# A nanobody against an archaeal resolvase domain

The target is the N-terminal domain of an archaeal resolvase: MTTQCPRCEGPRFAVRVPSELATYTESTALDCCRHCLSVTPGDPDNVSSEPPFQSIIQRFPTGTEGVAFLVLLDKLDSLALNRREIESLVDYLETNGVDLFLTLDRLLDELEVDPYLDLGRRRDQLEQMLD

The starting nanobody is: EVQLVESGGGLVEAGGSLRLSCVASGLTSIRGVMAWFRQVPGQEREFVSHITRLGLSTYYADSVKGRFTISRDNAKNAMYLQMNELKPDDTAVYYCAALKGDPVDLNDPSGYGFWGQGTQVTVSS

Folding the sequences together gives this model.
Amino acid sequence: MTTQCPRCEGPRFAVRVPSELATYTESTALDCCRHCLSVTPGDPDNVSSEPPFQSIIQRFPTGTEGVAFLVLLDKLDSLALNRREIESLVDYLETNGVDLFLTLDRLLDELEVDPYLDLGRRRDQLEQMLD
Amino acid sequence: EVQLVESGGGLVEAGGSLRLSCVASGLTSIRGVMAWFRQVPGQEREFVSHITRLGLSTYYADSVKGRFTISRDNAKNAMYLQMNELKPDDTAVYYCAALKGDPVDLNDPSGYGFWGQGTQVTVSS
Repeated sequence: MTTQCPRCEGPRFAVRVPSELATYTESTALDCCRHCLSVTPGDPDNVSSEPPFQSIIQRFPTGTEGVAFLVLLDKLDSLALNRREIESLVDYLETNGVDLFLTLDRLLDELEVDPYLDLGRRRDQLEQMLD
Repeated sequence: EVQLVESGGGLVEAGGSLRLSCVASGLTSIRGVMAWFRQVPGQEREFVSHITRLGLSTYYADSVKGRFTISRDNAKNAMYLQMNELKPDDTAVYYCAALKGDPVDLNDPSGYGFWGQGTQVTVSS
């Protein structure tokens, strides 16, 4: 089910949160805006069978790694409060072959509309936190 | 430009131990997964071990599991490989590597864009 994003009126998609990620989020489904990257809790009974992660940018992670990346983006709103979960998610993404900062840099270069958060500043804050 | 320099290789008797070091220069930090590979002349580079940026996850080739330990110290921009119970089959040039692109398989050398020049490990019987 696609609805308009309440922040930017852009198109959204819904995704089921796999059980592997339950330690990082209480949500069992997420809604993501393909334009501004706003992430909100979704309805697990109304999720896409083939979430269009690559409609965000061509090389956005897919599958469980795509969901994990969306959870990470959501947690970047409050880096200090979410430090432990963010560190675990970064480790998870890296173990599964995702180059986190390359992906963030691609988002900064390739997104057609500004994301709901200052992604450049959050990327820099994350880099400092993980040093 | 990132430069990786290995050290700690040498000649050691079977059953002995060595500790390899890899220090990055030219940048202040290495972003992401780092790995050790090894190569015998005439053969493809063989995966040995990798470690995530924070060091929370490590992985080892079956041939070295239980004998080798990978670690890293991001403050020193360094990665280490402690090699115990060395066997003649461990004789090789050991390379450290760091990600530069989007690897699909962290055990495949094609995903790594930064490489050191290698350090020789020779295990005598």

Numbering runs sequentially along each chain, without an antibody scheme. All structures and outcomes here are computed, and none has been confirmed by experiment.

The nanobody's CDR2 lies against an acidic surface. Its Thr52 and Ser57 hydrogen-bond to target Asp91, with binder Leu56 packed alongside. Binder Arg53 makes a backbone hydrogen bond to target Glu94, rests on Leu130 and pairs with Asp131, while binder Leu54 touches target Glu87 and Leu130. In CDR1, Arg31 forms a salt bridge with target Glu127, and Val33 meets target Glu94. In CDR3, Asp102 pairs with target Arg106, and Leu106 covers target Thr95 and Gly97. Every mutation below is in the binder.

## Design 1

Lys100→Arg with Val104→Ser is predicted to strengthen binding greatly. Arg100, like the lysine, only grazes target Asp99 and Leu102, and position 104 makes no lasting contact. However, binder Gly101 gains a backbone hydrogen bond to target Asp99, so the pair may seat CDR3 better. This becomes the running best.

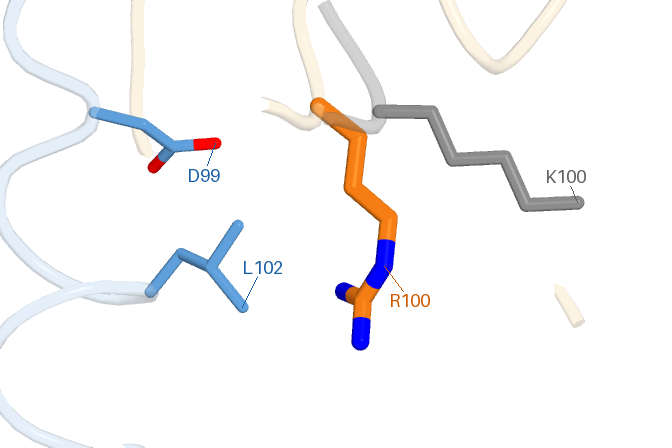
Lys100→Arg, with the old side chain gray, the new one orange, and target Asp99 and Leu102 blue. In every panel, a dashed line is a polar contact in that particular model; a bond that most other predictions lack is treated as absent in the text.

## Design 2

Arg31→Tyr, Leu54→Val and Leu56→Tyr leave computed binding about level. Position 31 loses its contacts, including a salt bridge to target Asp105, and Val54 falls short of target Leu130. In exchange, Tyr56 hydrogen-bonds to target Glu87 and Asp91, and binder Arg100 picks up Asp105. Gains and losses plausibly cancel, and the running best stands.

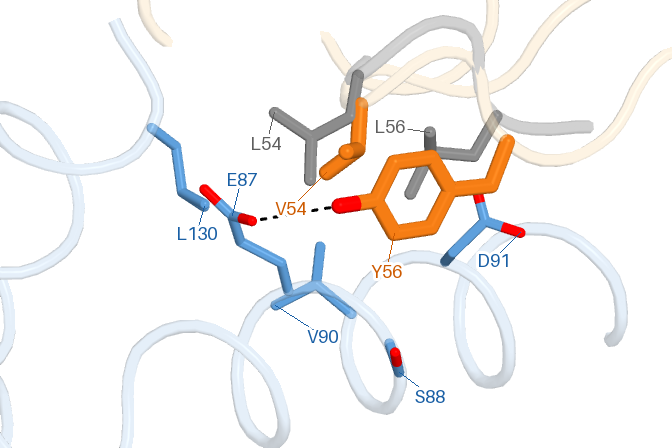
Leu56→Tyr and Leu54→Val beside target Glu87, Ser88, Asp91 and Leu130.

## Design 3

With Val33→Ala, Arg53→Ile and Leu106→Gln, predicted affinity falls steeply. The nanobody cannot be placed reliably, leaving only the old contacts to reason from. The mutations may disturb packing on target Glu94, Thr95 and Gly97, and isoleucine cannot replace arginine's hydrogen bond to the target's Glu127 backbone.

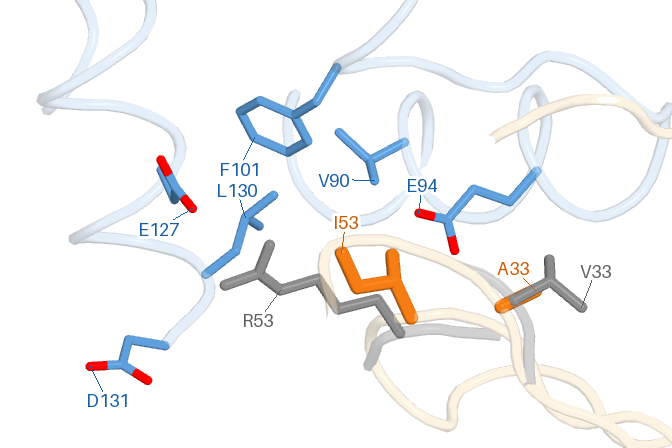
Arg53→Ile and Val33→Ala laid onto the earlier pose, near target Glu94, Glu127 and Leu130.

## Design 4

Ser57→Thr and Gly111→Ala make the modelled interaction much weaker, with no dependable binding mode. Threonine retains a hydroxyl for target Asp91, and binder Gly111 has no stable contact to lose, so the contacts do not explain this.

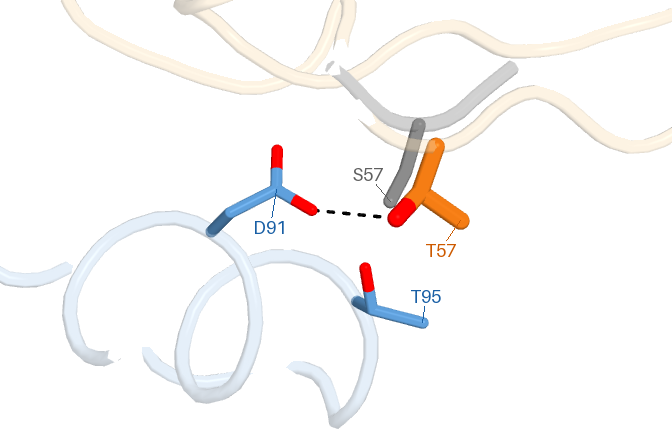
Ser57→Thr beside target Asp91 and Thr95.

## Design 5

Arg53→Trp plus Leu106→Thr is predicted to impair binding severely, and the docking becomes uncertain. A rigid, neutral indole may fit poorly where arginine reaches along target Glu127 and Leu130, while threonine offers less surface to target Thr95 and Gly97.

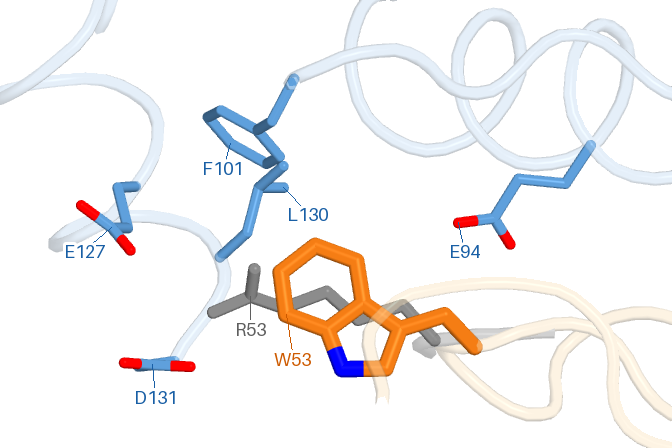
Arg53→Trp among target Glu94, Glu127, Leu130 and Asp131.

## Design 6

After Ser57→Thr, Arg100→Lys and Pro103→Asn, computed binding goes down. Thr57 keeps the bond to target Asp91, and Asn103 replaces proline's packing on target Gly97 with a hydrogen bond between backbones. Lys100 loses touch with the target, binder Arg31 switches from target Asp105 to Glu127, and binder Thr52 leaves target Glu94. No single cause stands out.

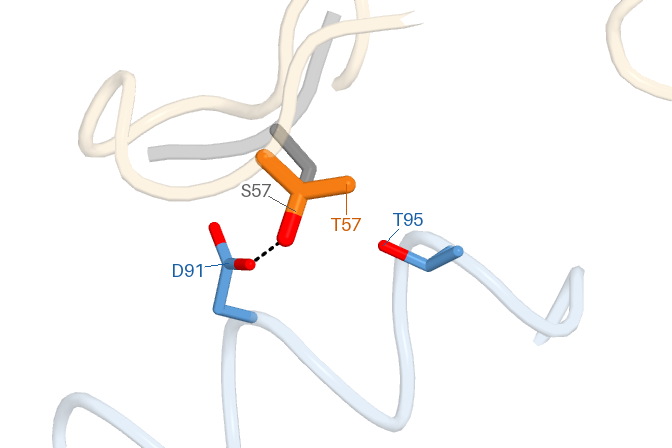
Ser57→Thr with target Asp91 and Thr95.

## Design 7

Arg53→Tyr and Arg100→Glu are predicted to weaken binding sharply, and no convincing complex emerges. Removing two positive charges and placing a carboxylate near target Asp99 probably suits this acidic surface badly.

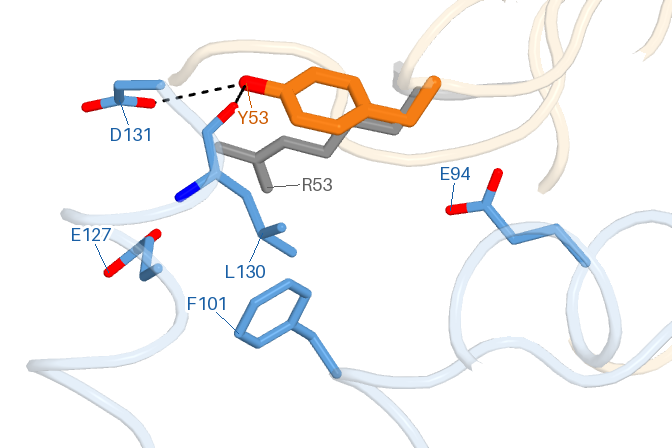
Arg53→Tyr near target Glu94, Glu127, Leu130 and Asp131.

## Design 8

With Val33→His and Leu56→His, the modelled interaction gets far weaker and its geometry is unresolved. The original aliphatic side chains lie against target Glu94 and Asp91. Polar imidazole rings may not reproduce that fit.

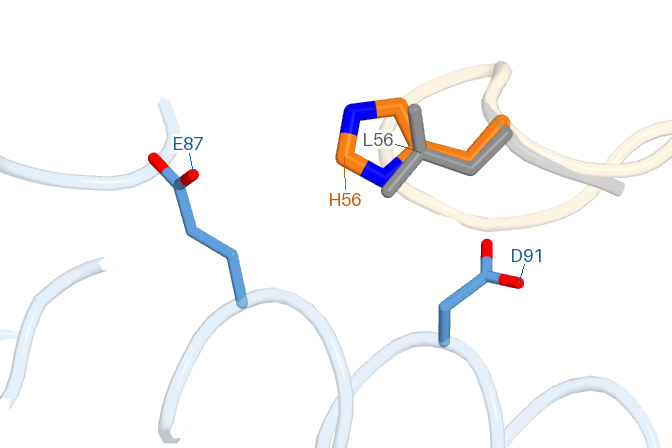
Leu56→His overlaid on the earlier pose, beside target Glu87 and Asp91.

## Design 9

Ser57→Thr with Pro103→Asn is predicted to impair binding. Thr57 holds target Asp91 and adds packing on Thr95, while binder Asn103 and Asp102 bond to the target backbone at Gly97 and Asp99, respectively. These apparent gains leave the decline unexplained. Because Arg100 is retained, the loss in design 6 need not come from its lysine.

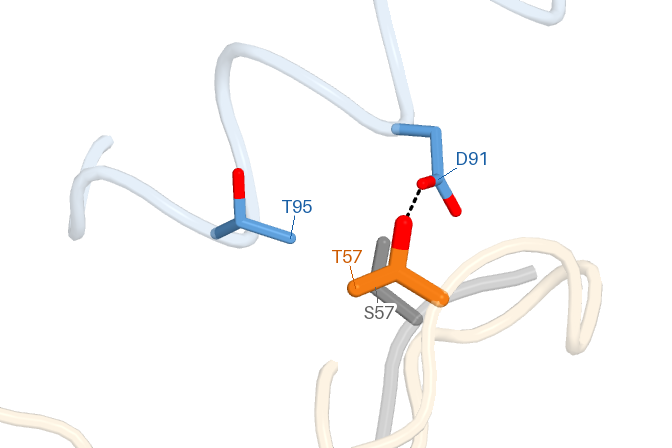
Ser57→Thr next to target Asp91 and Thr95.

## Design 10

On introducing Leu56→Ile, Ser57→Leu and Leu99→Glu, predicted affinity falls a long way, with no trustworthy placement. Leu57 lacks the hydroxyl that bonds to target Asp91, and binder Glu99 may repel target Asp99.

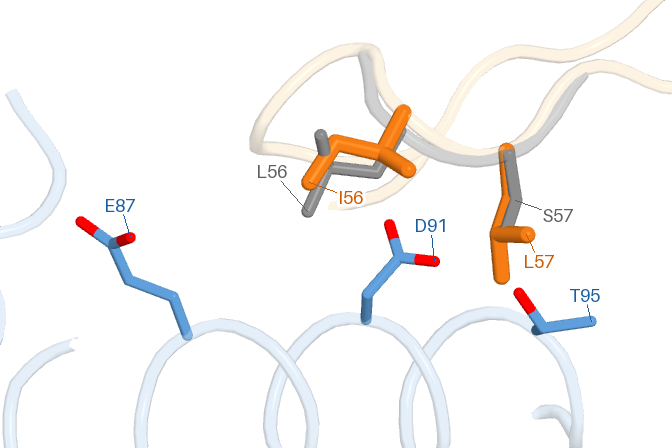
Ser57→Leu and Leu56→Ile laid onto the earlier pose, with target Glu87, Asp91 and Thr95.

## Design 11

Gly32→Phe, Arg53→Gly and Arg100→Gly send computed binding down sharply, leaving the orientation in doubt. Gly53 has no side chain to reach target Glu127 or Leu130, and Phe32 may crowd target Glu94. Design 1 remains the running best.

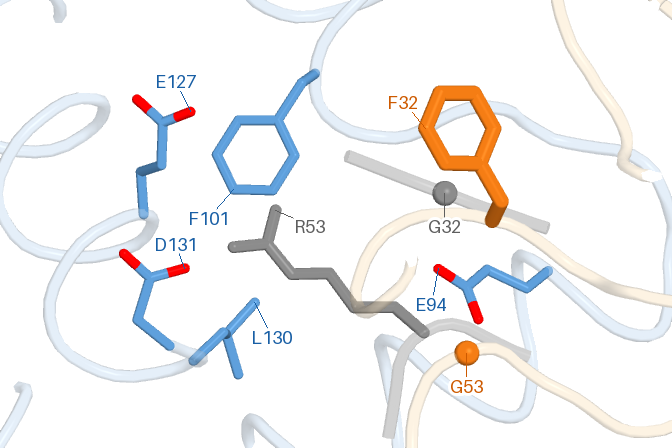
Arg53→Gly and Gly32→Phe near target Glu94, Phe101, Glu127 and Leu130.

## Design 12

Ile30→Val and Leu99→Arg are predicted to improve binding. Where leucine only brushes target Asp99, Arg99 hydrogen-bonds to the backbone of target Gly97, although binder Thr52 and Pro103 lose some packing. Position 30 has no persistent contact, so arginine is the likelier contributor, though it is not tested alone. Both mutations join the running best.

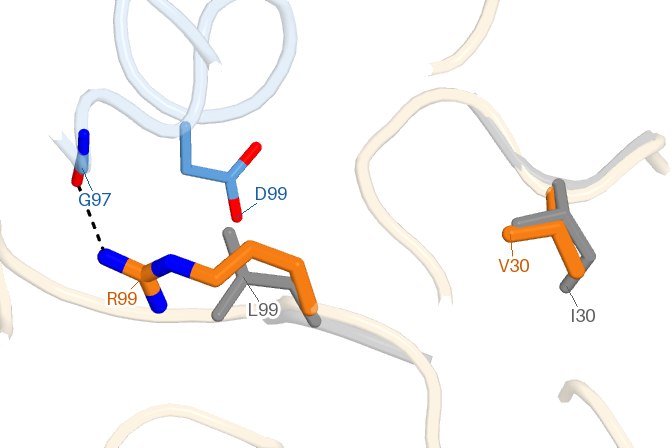
Leu99→Arg and Ile30→Val, with target Gly97 and Asp99.

## Design 13

Leu54→Ile with Ser57→Tyr makes the modelled interaction much weaker, without a credible pose. Tyrosine probably carries its hydroxyl too far out to copy serine's bond to target Asp91, and isoleucine's branching may alter packing on target Glu87 and Leu130.

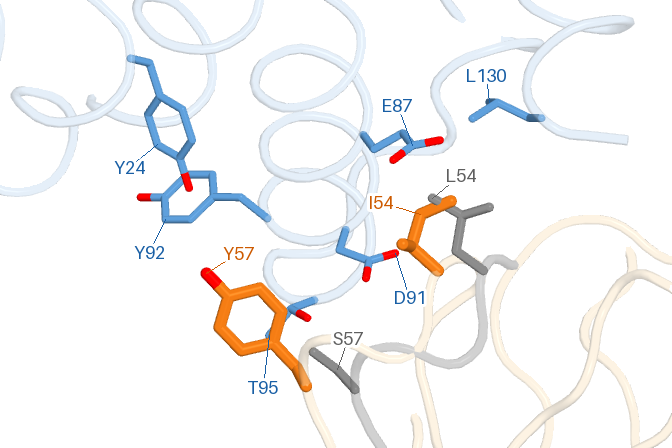
Leu54→Ile and Ser57→Tyr among target Glu87, Asp91, Tyr92, Thr95 and Leu130.

## Design 14

Arg31→Leu and Leu56→Asp are predicted to weaken binding greatly, and the complex is poorly defined. Leu31 may lack arginine's reach to target Phe101 and Glu127, while Asp56 would set a negative charge against target Asp91.

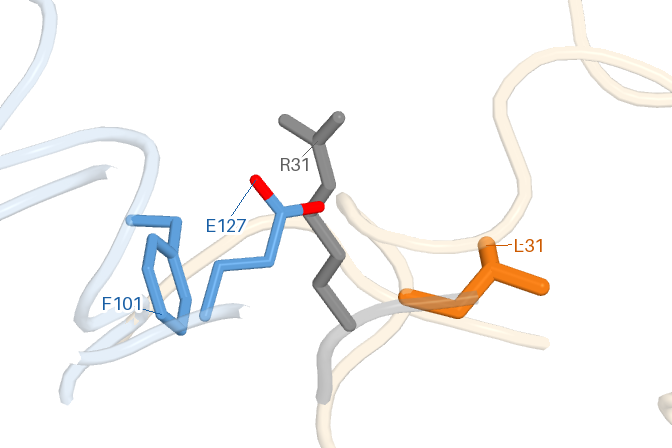
Arg31→Leu overlaid on the earlier pose, near target Phe101 and Glu127.

## Design 15

With Ser57→Thr, Pro103→Asn and Gly111→Ala, predicted affinity rises, and all three enter the running best. Thr57 keeps the bond to target Asp91 and leans on Thr95. Asn103 only skims target Gly97 and Ala111 makes no regular contact, but binder Arg99 and Ser104 now pack against target Asp99 and Gly97, respectively. Pairs of these mutations fare poorly in designs 4 and 9, so the benefit seems to require the full trio, the Val30 and Arg99 background, or both.

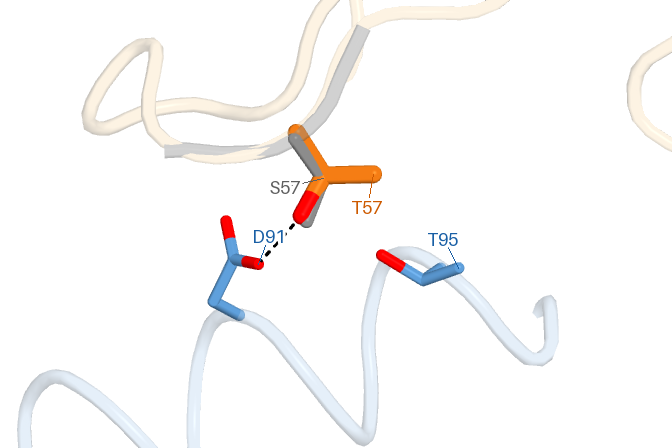
Ser57→Thr alongside target Asp91 and Thr95.

## Design 16

After Val33→Leu, Arg53→Tyr and Thr57→Val, computed binding goes down steeply. Leu33 still meets target Glu94, but Tyr53 trades the salt bridge with target Asp131 for a hydrogen bond. Val57, shaped like threonine but without its hydroxyl, keeps target Thr95 and loses Asp91. Binder Arg31 also moves from target Asp105 to Asp131. The lost polar interactions are the likely cost.

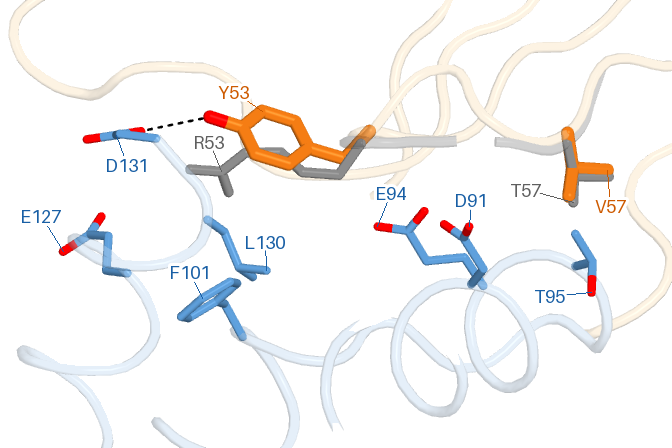
Arg53→Tyr and Thr57→Val with target Asp91, Glu94, Thr95, Leu130 and Asp131.

## What this target wants

The best overall is design 15: EVQLVESGGGLVEAGGSLRLSCVASGLTSVRGVMAWFRQVPGQEREFVSHITRLGLTTYYADSVKGRFTISRDNAKNAMYLQMNELKPDDTAVYYCAARRGDNSDLNDPSAYGFWGQGTQVTVSS

It carries Ile30→Val, Ser57→Thr, Leu99→Arg, Lys100→Arg, Pro103→Asn, Val104→Ser and Gly111→Ala. Its interface is confidently modelled, and its predicted binding is far stronger than the starting design's.

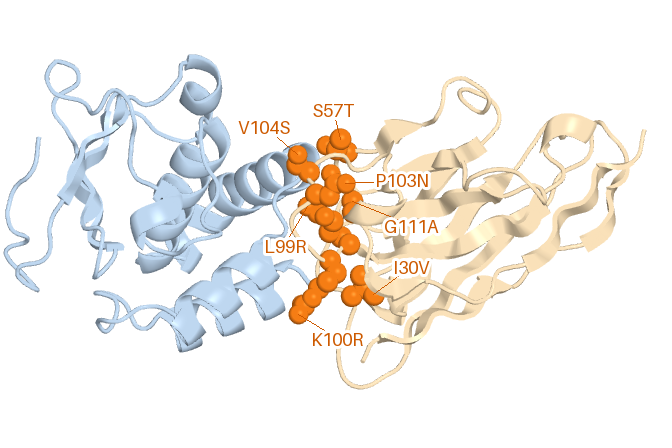
The final complex, with the target pale blue, the binder pale orange and the mutated side chains as orange spheres.

The predictions favor a CDR2 fitted around target Asp91 and Glu94, with small hydroxyl side chains at binder positions 52 and 57, supported by aliphatic packing from 33, 54, 56 and 106. They also favor binder Arg53 reaching target Leu130 and Asp131. Every design replacing it fares far worse, though always with other mutations present.

Elsewhere they favor complementary charge: binder Arg31 near target Asp105 and Glu127, binder Arg99 and Arg100 by the target's Gly97–Asp99 loop, and binder Asp102 against target Arg59 and Arg106. Losing Arg31 appears tolerable when other contacts compensate, as in the Tyr56 design.

The predictions argue against acids at binder positions 56, 99 and 100, and against bulky or hydroxyl-free side chains at 57. These preferences are inferred from combined mutations, so even a conservative change needs judging in the background that will carry it.